# Sequence variants of a minibinder against a DUF2911 domain-containing protein

The target is a DUF2911 domain-containing protein from Flavobacteriaceae.

Target sequence: MRKLKTSVRWASLFTLTILFSMCSLAQKSPYKSVKGKVADASIEITYNSPSMRGREIFGGLVTYDKVWRAGANMATTFTTDKDITVGGEKLSAGTYALFFVPSKGDWTVIFNSNHGRSGSSVEGLTLTEYDKENKSTDVLRVKASPKKASQAKEQLTYTITNDGFTMEWANVALPVAID

Starting binder sequence: DEEKEHFEKIIKKLEKIIKMIESGKLDKMSLEELKKVSKYHIKLTEDFSENFKDFKAMERFSSVMETIDYLIEKKQ

Predicted structure:
Amino acid sequence: MRKLKTSVRWASLFTLTILFSMCSLAQKSPYKSVKGKVADASIEITYNSPSMRGREIFGGLVTYDKVWRAGANMATTFTTDKDITVGGEKLSAGTYALFFVPSKGDWTVIFNSNHGRSGSSVEGLTLTEYDKENKSTDVLRVKASPKKASQAKEQLTYTITNDGFTMEWANVALPVAID
Amino acid sequence: DEEKEHFEKIIKKLEKIIKMIESGKLDKMSLEELKKVSKYHIKLTEDFSENFKDFKAMERFSSVMETIDYLIEKKQ
Repeated sequence: MRKLKTSVRWASLFTLTILFSMCSLAQKSPYKSVKGKVADASIEITYNSPSMRGREIFGGLVTYDKVWRAGANMATTFTTDKDITVGGEKLSAGTYALFFVPSKGDWTVIFNSNHGRSGSSVEGLTLTEYDKENKSTDVLRVKASPKKASQAKEQLTYTITNDGFTMEWANVALPVAID
Repeated sequence: DEEKEHFEKIIKKLEKIIKMIESGKLDKMSLEELKKVSKYHIKLTEDFSENFKDFKAMERFSSVMETIDYLIEKKQ
């Protein structure tokens, strides 16, 4: 398994001085990180957070029964520093791309070890099409039951709770259990 | 070492794209040229994301990606 390089100390100082010198870039889908602890594991989810902007999301912008990048731009990543159980199945410590297959029933949640990738590489594929180029690095697929939110959530948001994590966007909340 | 050199090389390439945005050079490119810049930036971002974990750098890669996409959208 490929380990994520964590040379953050020297890289962060160097990057900070270089990157803070400019100001005219677009931020339609802000890049975000959410961190928390679940089952003694430290979890981090990184993602670009798109807004509804008056669009119909699930069943419109995001097609049912097709793979969804679960964010915008680059693939959403899920990192755990310890082995965990997700939806009753084991997931080893590491960093994964996180994808969903929305459905009118239970959704499929996909963890793929090829995480440093554009979301456009999988967006809109059927699972059959996805499998052709992605199955070899696809480490886990579990089901999660979406809930209808009482109020639409304008921005895609991930939260980490004592029981796992939740994706919320538009009228959908999708809790994913972690043990 | 090799990790530091790799990191610095990627960041220098990102900075070149940022300077092209700031100077208005990308605004003057054809749609075809912009699509090539977009593919280049995506690959650069993938290389960084696969090898390094740095939130502030990734914010910058993401913002540049959206800026290029916006410029492409304007020409279509």

All structures and binding effects described here are predictions, as none of these binders has been made or assayed.

## Trial 1: E66->D

E66, in helix 3 of the binder, hydrogen-bonds to target N73 and to the backbone of target K28 and S29. With E66->D, predicted binding is essentially unchanged. The aspartate keeps these bonds and rests against target A26 and K28, while the binder repositions and its R60 trades contact with target L19 for a hydrogen bond to target S21. Either carboxylate appears to suit this loop. The starting design remains the baseline.

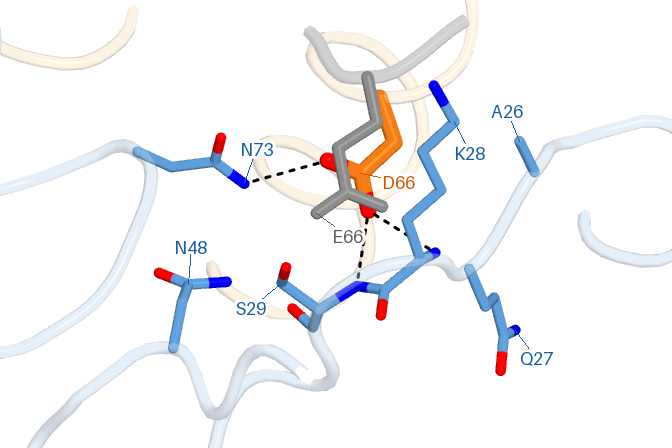
The E66->D site, with the old side chain in gray, the new one in orange, and target A26 to S29, N48 and N73 in blue. Here and below, any dashes link polar atoms that lie close in one sampled model; the text goes by what most predictions agree on, which may be fewer bonds.

## Trial 2: Y70->D

Binder Y70, one turn further along helix 3, has no consistent contact with the target. Y70->D improves predicted binding. The aspartate forms a salt bridge with target K28, and in the adjusted pose binder E66 gains a hydrogen bond to target S29, although binder R60 leaves target L19. The gain probably comes from placing a negative charge beside the lysine. This variant becomes the baseline.

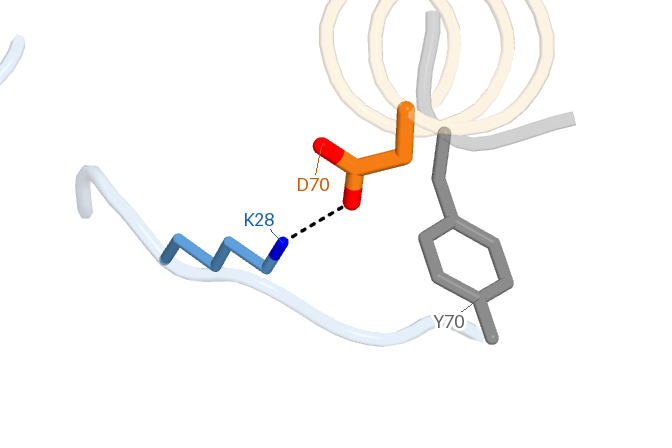
Y70->D shown with target K28.

## Trial 3: E46->L

In helix 2, binder E46 lies against target G116 and R117 and hydrogen-bonds to the backbone of target S118. Predicted binding is reduced by E46->L, and the mutation is dropped. The variant cannot be placed reliably, so its contacts are unknown. A plausible cause is that leucine cannot accept the backbone hydrogen bond.

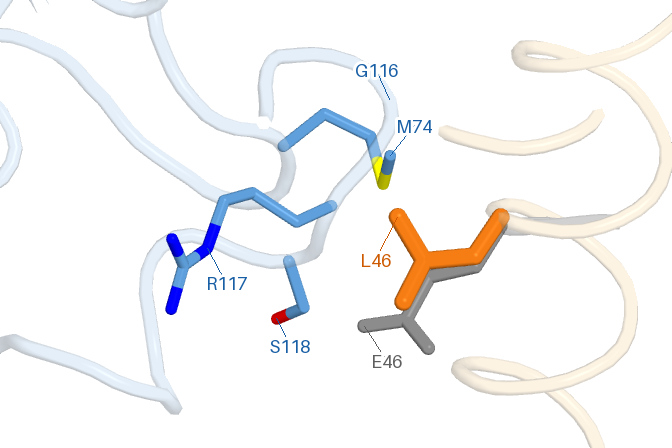
E46->L laid onto the baseline pose, near target M74, G116, R117 and S118.

## Trial 4: E50->Y

Binder E50, also in helix 2, only grazes target G116 in the baseline. E50->Y reduces predicted binding and is not kept. The tyrosine engages G116 no more closely than the glutamate does. The binder moves, so that helix 1 gains contacts with target S7 and M22 while binder M65 loses target M74. The ring seems to add bulk without finding a partner.

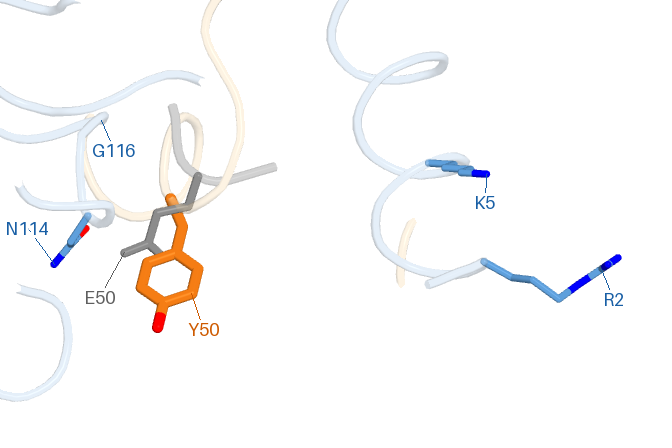
E50->Y with target R2, K5, N114 and G116.

## Trial 5: M65->F

M65 in binder helix 3 sits against target N73 and M74. After M65->F, predicted binding is reduced, so methionine stays. The phenylalanine retains contact with N73 alone, and the altered pose costs binder E46 its bond to the backbone of target S118. A flexible methionine may follow this surface better than a rigid ring.

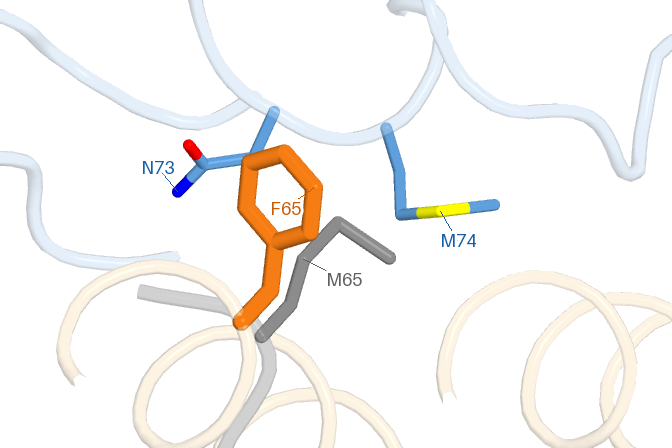
M65->F beside target N73 and M74.

## Trial 6: E66->A

In the baseline, binder E66 rests against target K28 and S29 and hydrogen-bonds to their backbone and to the S29 side chain. E66->A greatly reduces predicted binding and is discarded. No dependable arrangement of the complex emerges. Since aspartate is tolerated in trial 1, the likely requirement is a carboxylate that can accept hydrogen bonds from the loop.

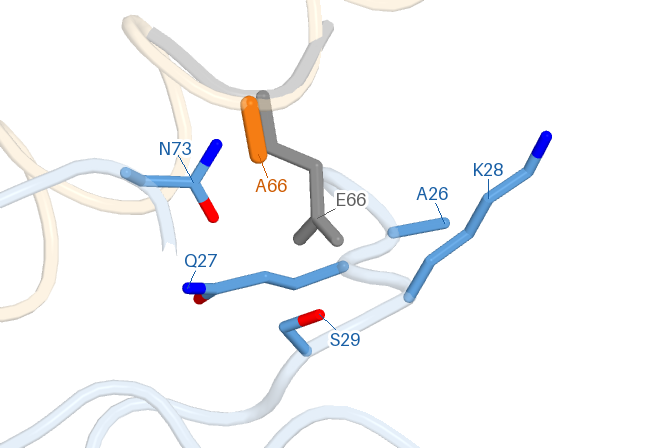
E66->A with target A26 to S29 and N73.

## Trial 7: F55->P

Binder F55, near the start of helix 3, covers the target strand residues Y31, K32 and S33. Predicted binding is sharply reduced with F55->P, and the baseline stands. The placement of the variant is uncertain. Proline removes a broad aromatic surface and also constrains the backbone, and either effect could contribute.

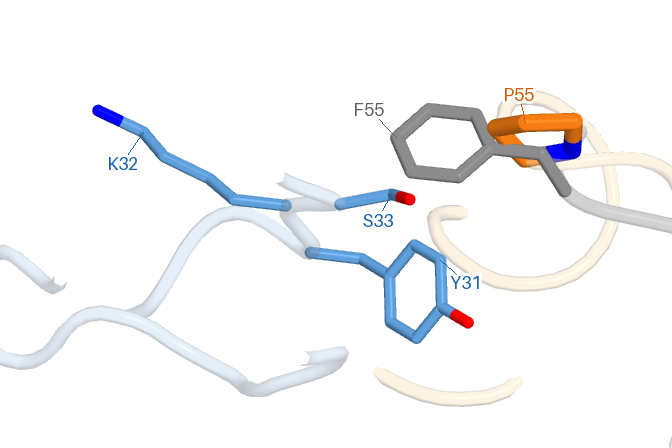
F55->P next to target Y31, K32 and S33.

## Trial 8: E66->D

E66->D is now made in a binder that carries D70, where E66 contacts and hydrogen-bonds to target K28 and S29. In this setting predicted binding is improved, and the variant becomes the baseline. D66 keeps the backbone bonds, lies against target A26 and K28, and hydrogen-bonds to target N73. Binder E73 gains a salt bridge with target K28, whereas binder S63 loses its bond to the backbone of target A26 and binder M65 loses target M74.

The contrast with trial 1 suggests that the effect depends on D70. The shorter side chain may fit better once that neighbor engages target K28.

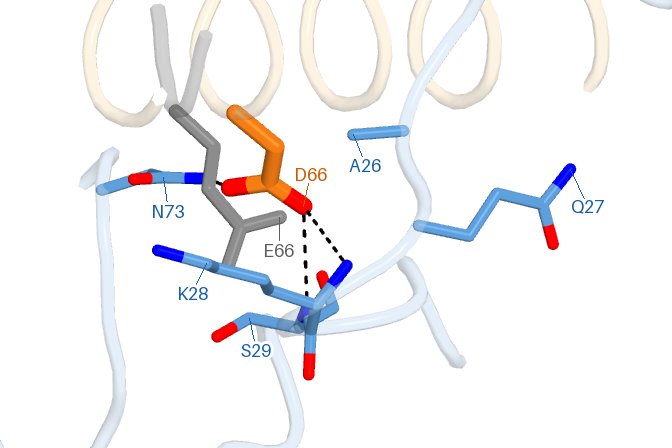
E66->D among target A26, Q27, K28, S29 and N73.

## Trial 9: K4->I and E50->K

This trial combines K4->I in helix 1 with E50->K in helix 2. Binder K4 lies against target W10, and binder E50 makes only glancing contact with target R2, K3, L4 and G116. Together the mutations improve predicted binding, and both are carried forward.

I4 has no persistent partner on the target. K50 hydrogen-bonds to target N114 and to the backbone of target H115 and G116, and in the new pose both it and binder S49 rest against G116. A lysine amine can donate to backbone carbonyls, which makes K50 a plausible contributor, but neither mutation is tested alone.

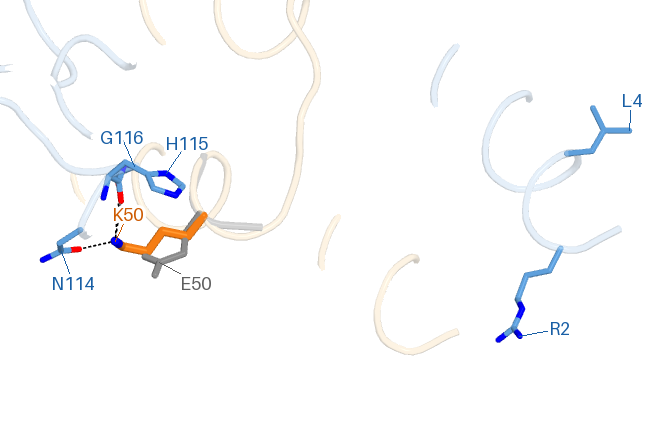
E50->K with target R2, L4, N114, H115 and G116.

## Trial 10: E22->Y

Binder E22, in helix 1, makes no stable target contact in the baseline. With E22->Y, predicted binding is greatly reduced, so glutamate is retained. The tyrosine only brushes target C23, S24 and L25. Elsewhere, binder E46 loses target M74, and binder K50 loses its bonds to target N114 and H115. The local contacts do not explain so large an effect.

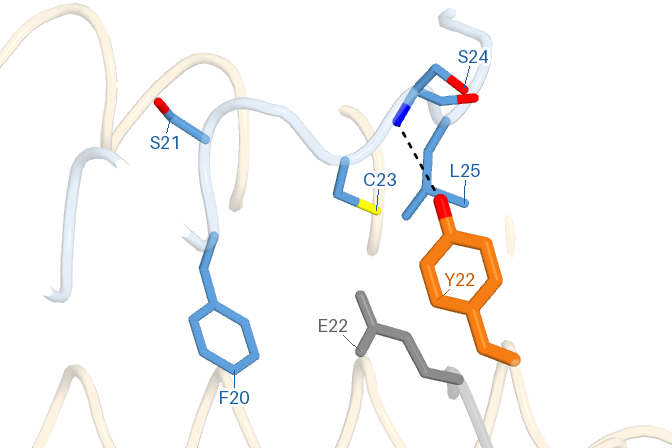
E22->Y near target F20, S21, C23, S24 and L25.

## Trial 11: S63->L

In the current baseline, S63 of binder helix 3 touches target L25 and again hydrogen-bonds to the backbone of target A26. S63->L strongly reduces predicted binding and is set aside. The leucine meets target Q27 instead, and the binder is displaced. Its M58 and M65 gain contact with target M74, but its I21, E46 and K50 lose interactions with target L25, M74 and H115, respectively. This close approach to the target backbone probably calls for a small polar side chain.

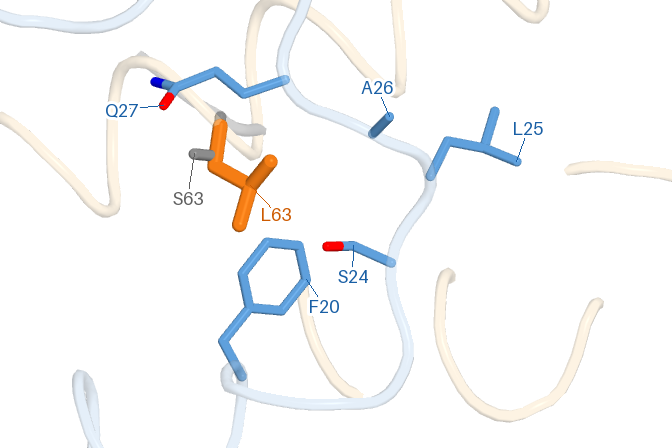
S63->L with target F20 and S24 to Q27.

## Trial 12: T45->S

T45 in binder helix 2 rests against target M74. T45->S leaves predicted binding about unchanged, and the baseline keeps threonine. Serine scarcely reaches M74, which suggests that the contact supplied by the threonine methyl group contributes little.

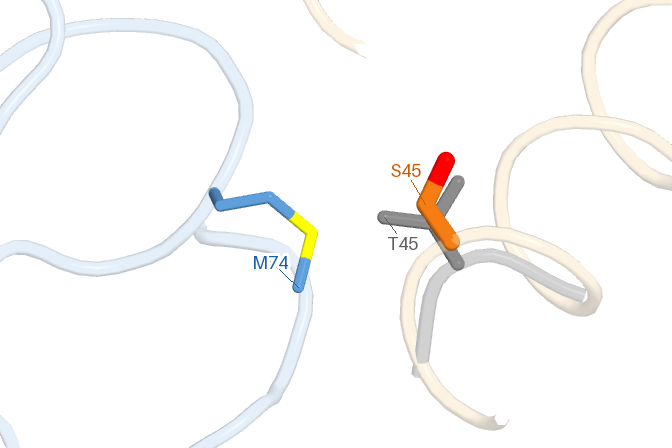
T45->S beside target M74.

## Trial 13: E59->L

Binder E59, in helix 3, lies against target Y31. Predicted binding is reduced by E59->L, which is not adopted. Leucine still contacts Y31, but binder E46 loses target M74 and binder K50 loses its bond to the backbone of target G116. The cost may be indirect, since the local contact does not account for it.

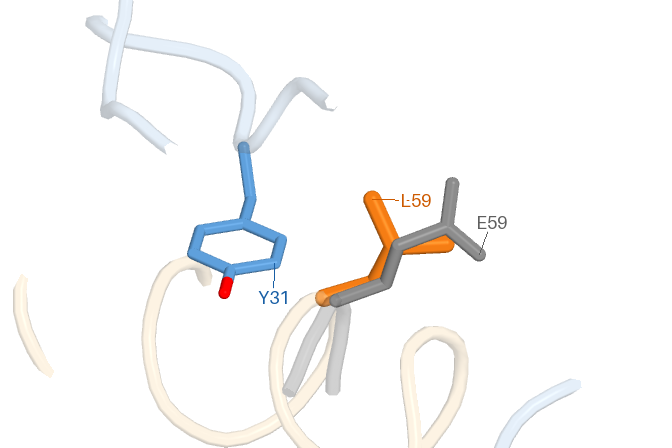
E59->L beside target Y31.

## Trial 14: M58->D

The adjacent binder residue, M58, also contacts target Y31. M58->D greatly reduces predicted binding and is rejected. The variant has no well-defined position on the target. A short, charged side chain is probably a poor substitute for methionine against an aromatic ring.

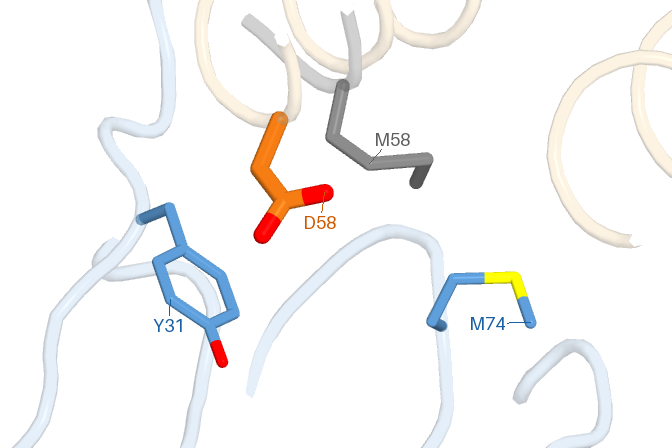
M58->D with target Y31 and M74.

## Trial 15: M58->L

M58->L replaces the same methionine, which contacts target Y31, with a branched nonpolar residue. Predicted binding is again greatly reduced, and M58 stays. This variant cannot be positioned reliably either. Taken with trial 14, the result suggests that hydrophobicity is not enough, and that the reach or flexibility of methionine matters.

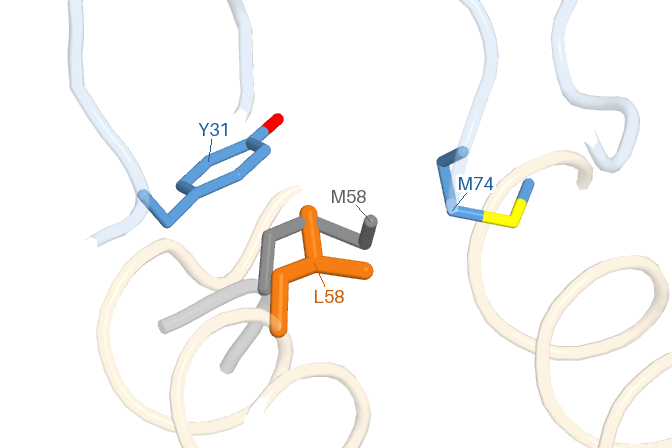
M58->L with target Y31 and M74.

## The final design and what the predictions favor

The best design is that of trial 9, which carries K4->I, E50->K, E66->D and Y70->D. Its predicted binding is greatly improved over the start, and its interface is modelled with confidence.

Final binder sequence: DEEIEHFEKIIKKLEKIIKMIESGKLDKMSLEELKKVSKYHIKLTEDFSKNFKDFKAMERFSSVMDTIDDLIEKKQ

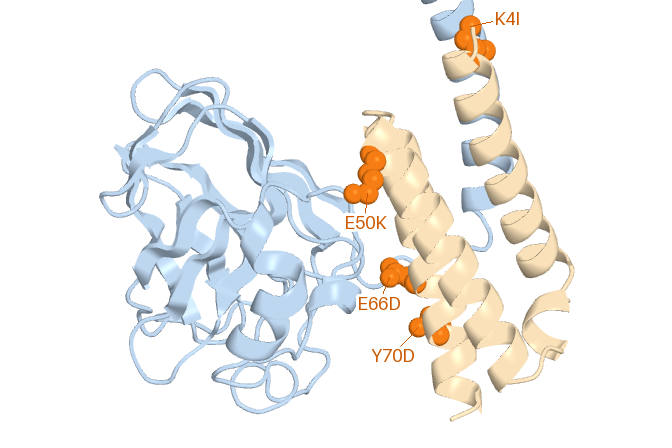
The final complex, with the target in pale blue, the binder in pale orange, and side chains that differ from the start as orange spheres.

The predictions favor an interface carried mainly by binder helix 3. Facing the target loop from L25 to S29, they favor a small hydrogen-bonding residue at binder position 63 and aspartates at both 66 and 70, which engage the loop backbone and the charge of target K28. Against the target strand around Y31, they favor an aromatic ring at binder position 55, methionine at 58 and glutamate over leucine at 59. Flexible methionine is also preferred at binder position 65, beside target N73.

On binder helix 2, the predictions favor polar side chains that bond to the target loop from N114 to S118: glutamate at 46 and probably lysine at 50, although the latter is assessed only together with I4. Position 45 accepts threonine or serine.

The changes to avoid, by these predictions, are removing the carboxylate at binder position 66, placing proline at 55, putting aspartate or leucine at 58, substituting leucine at 46, 59 or 63, and introducing aromatic bulk at 22, 50 or 65.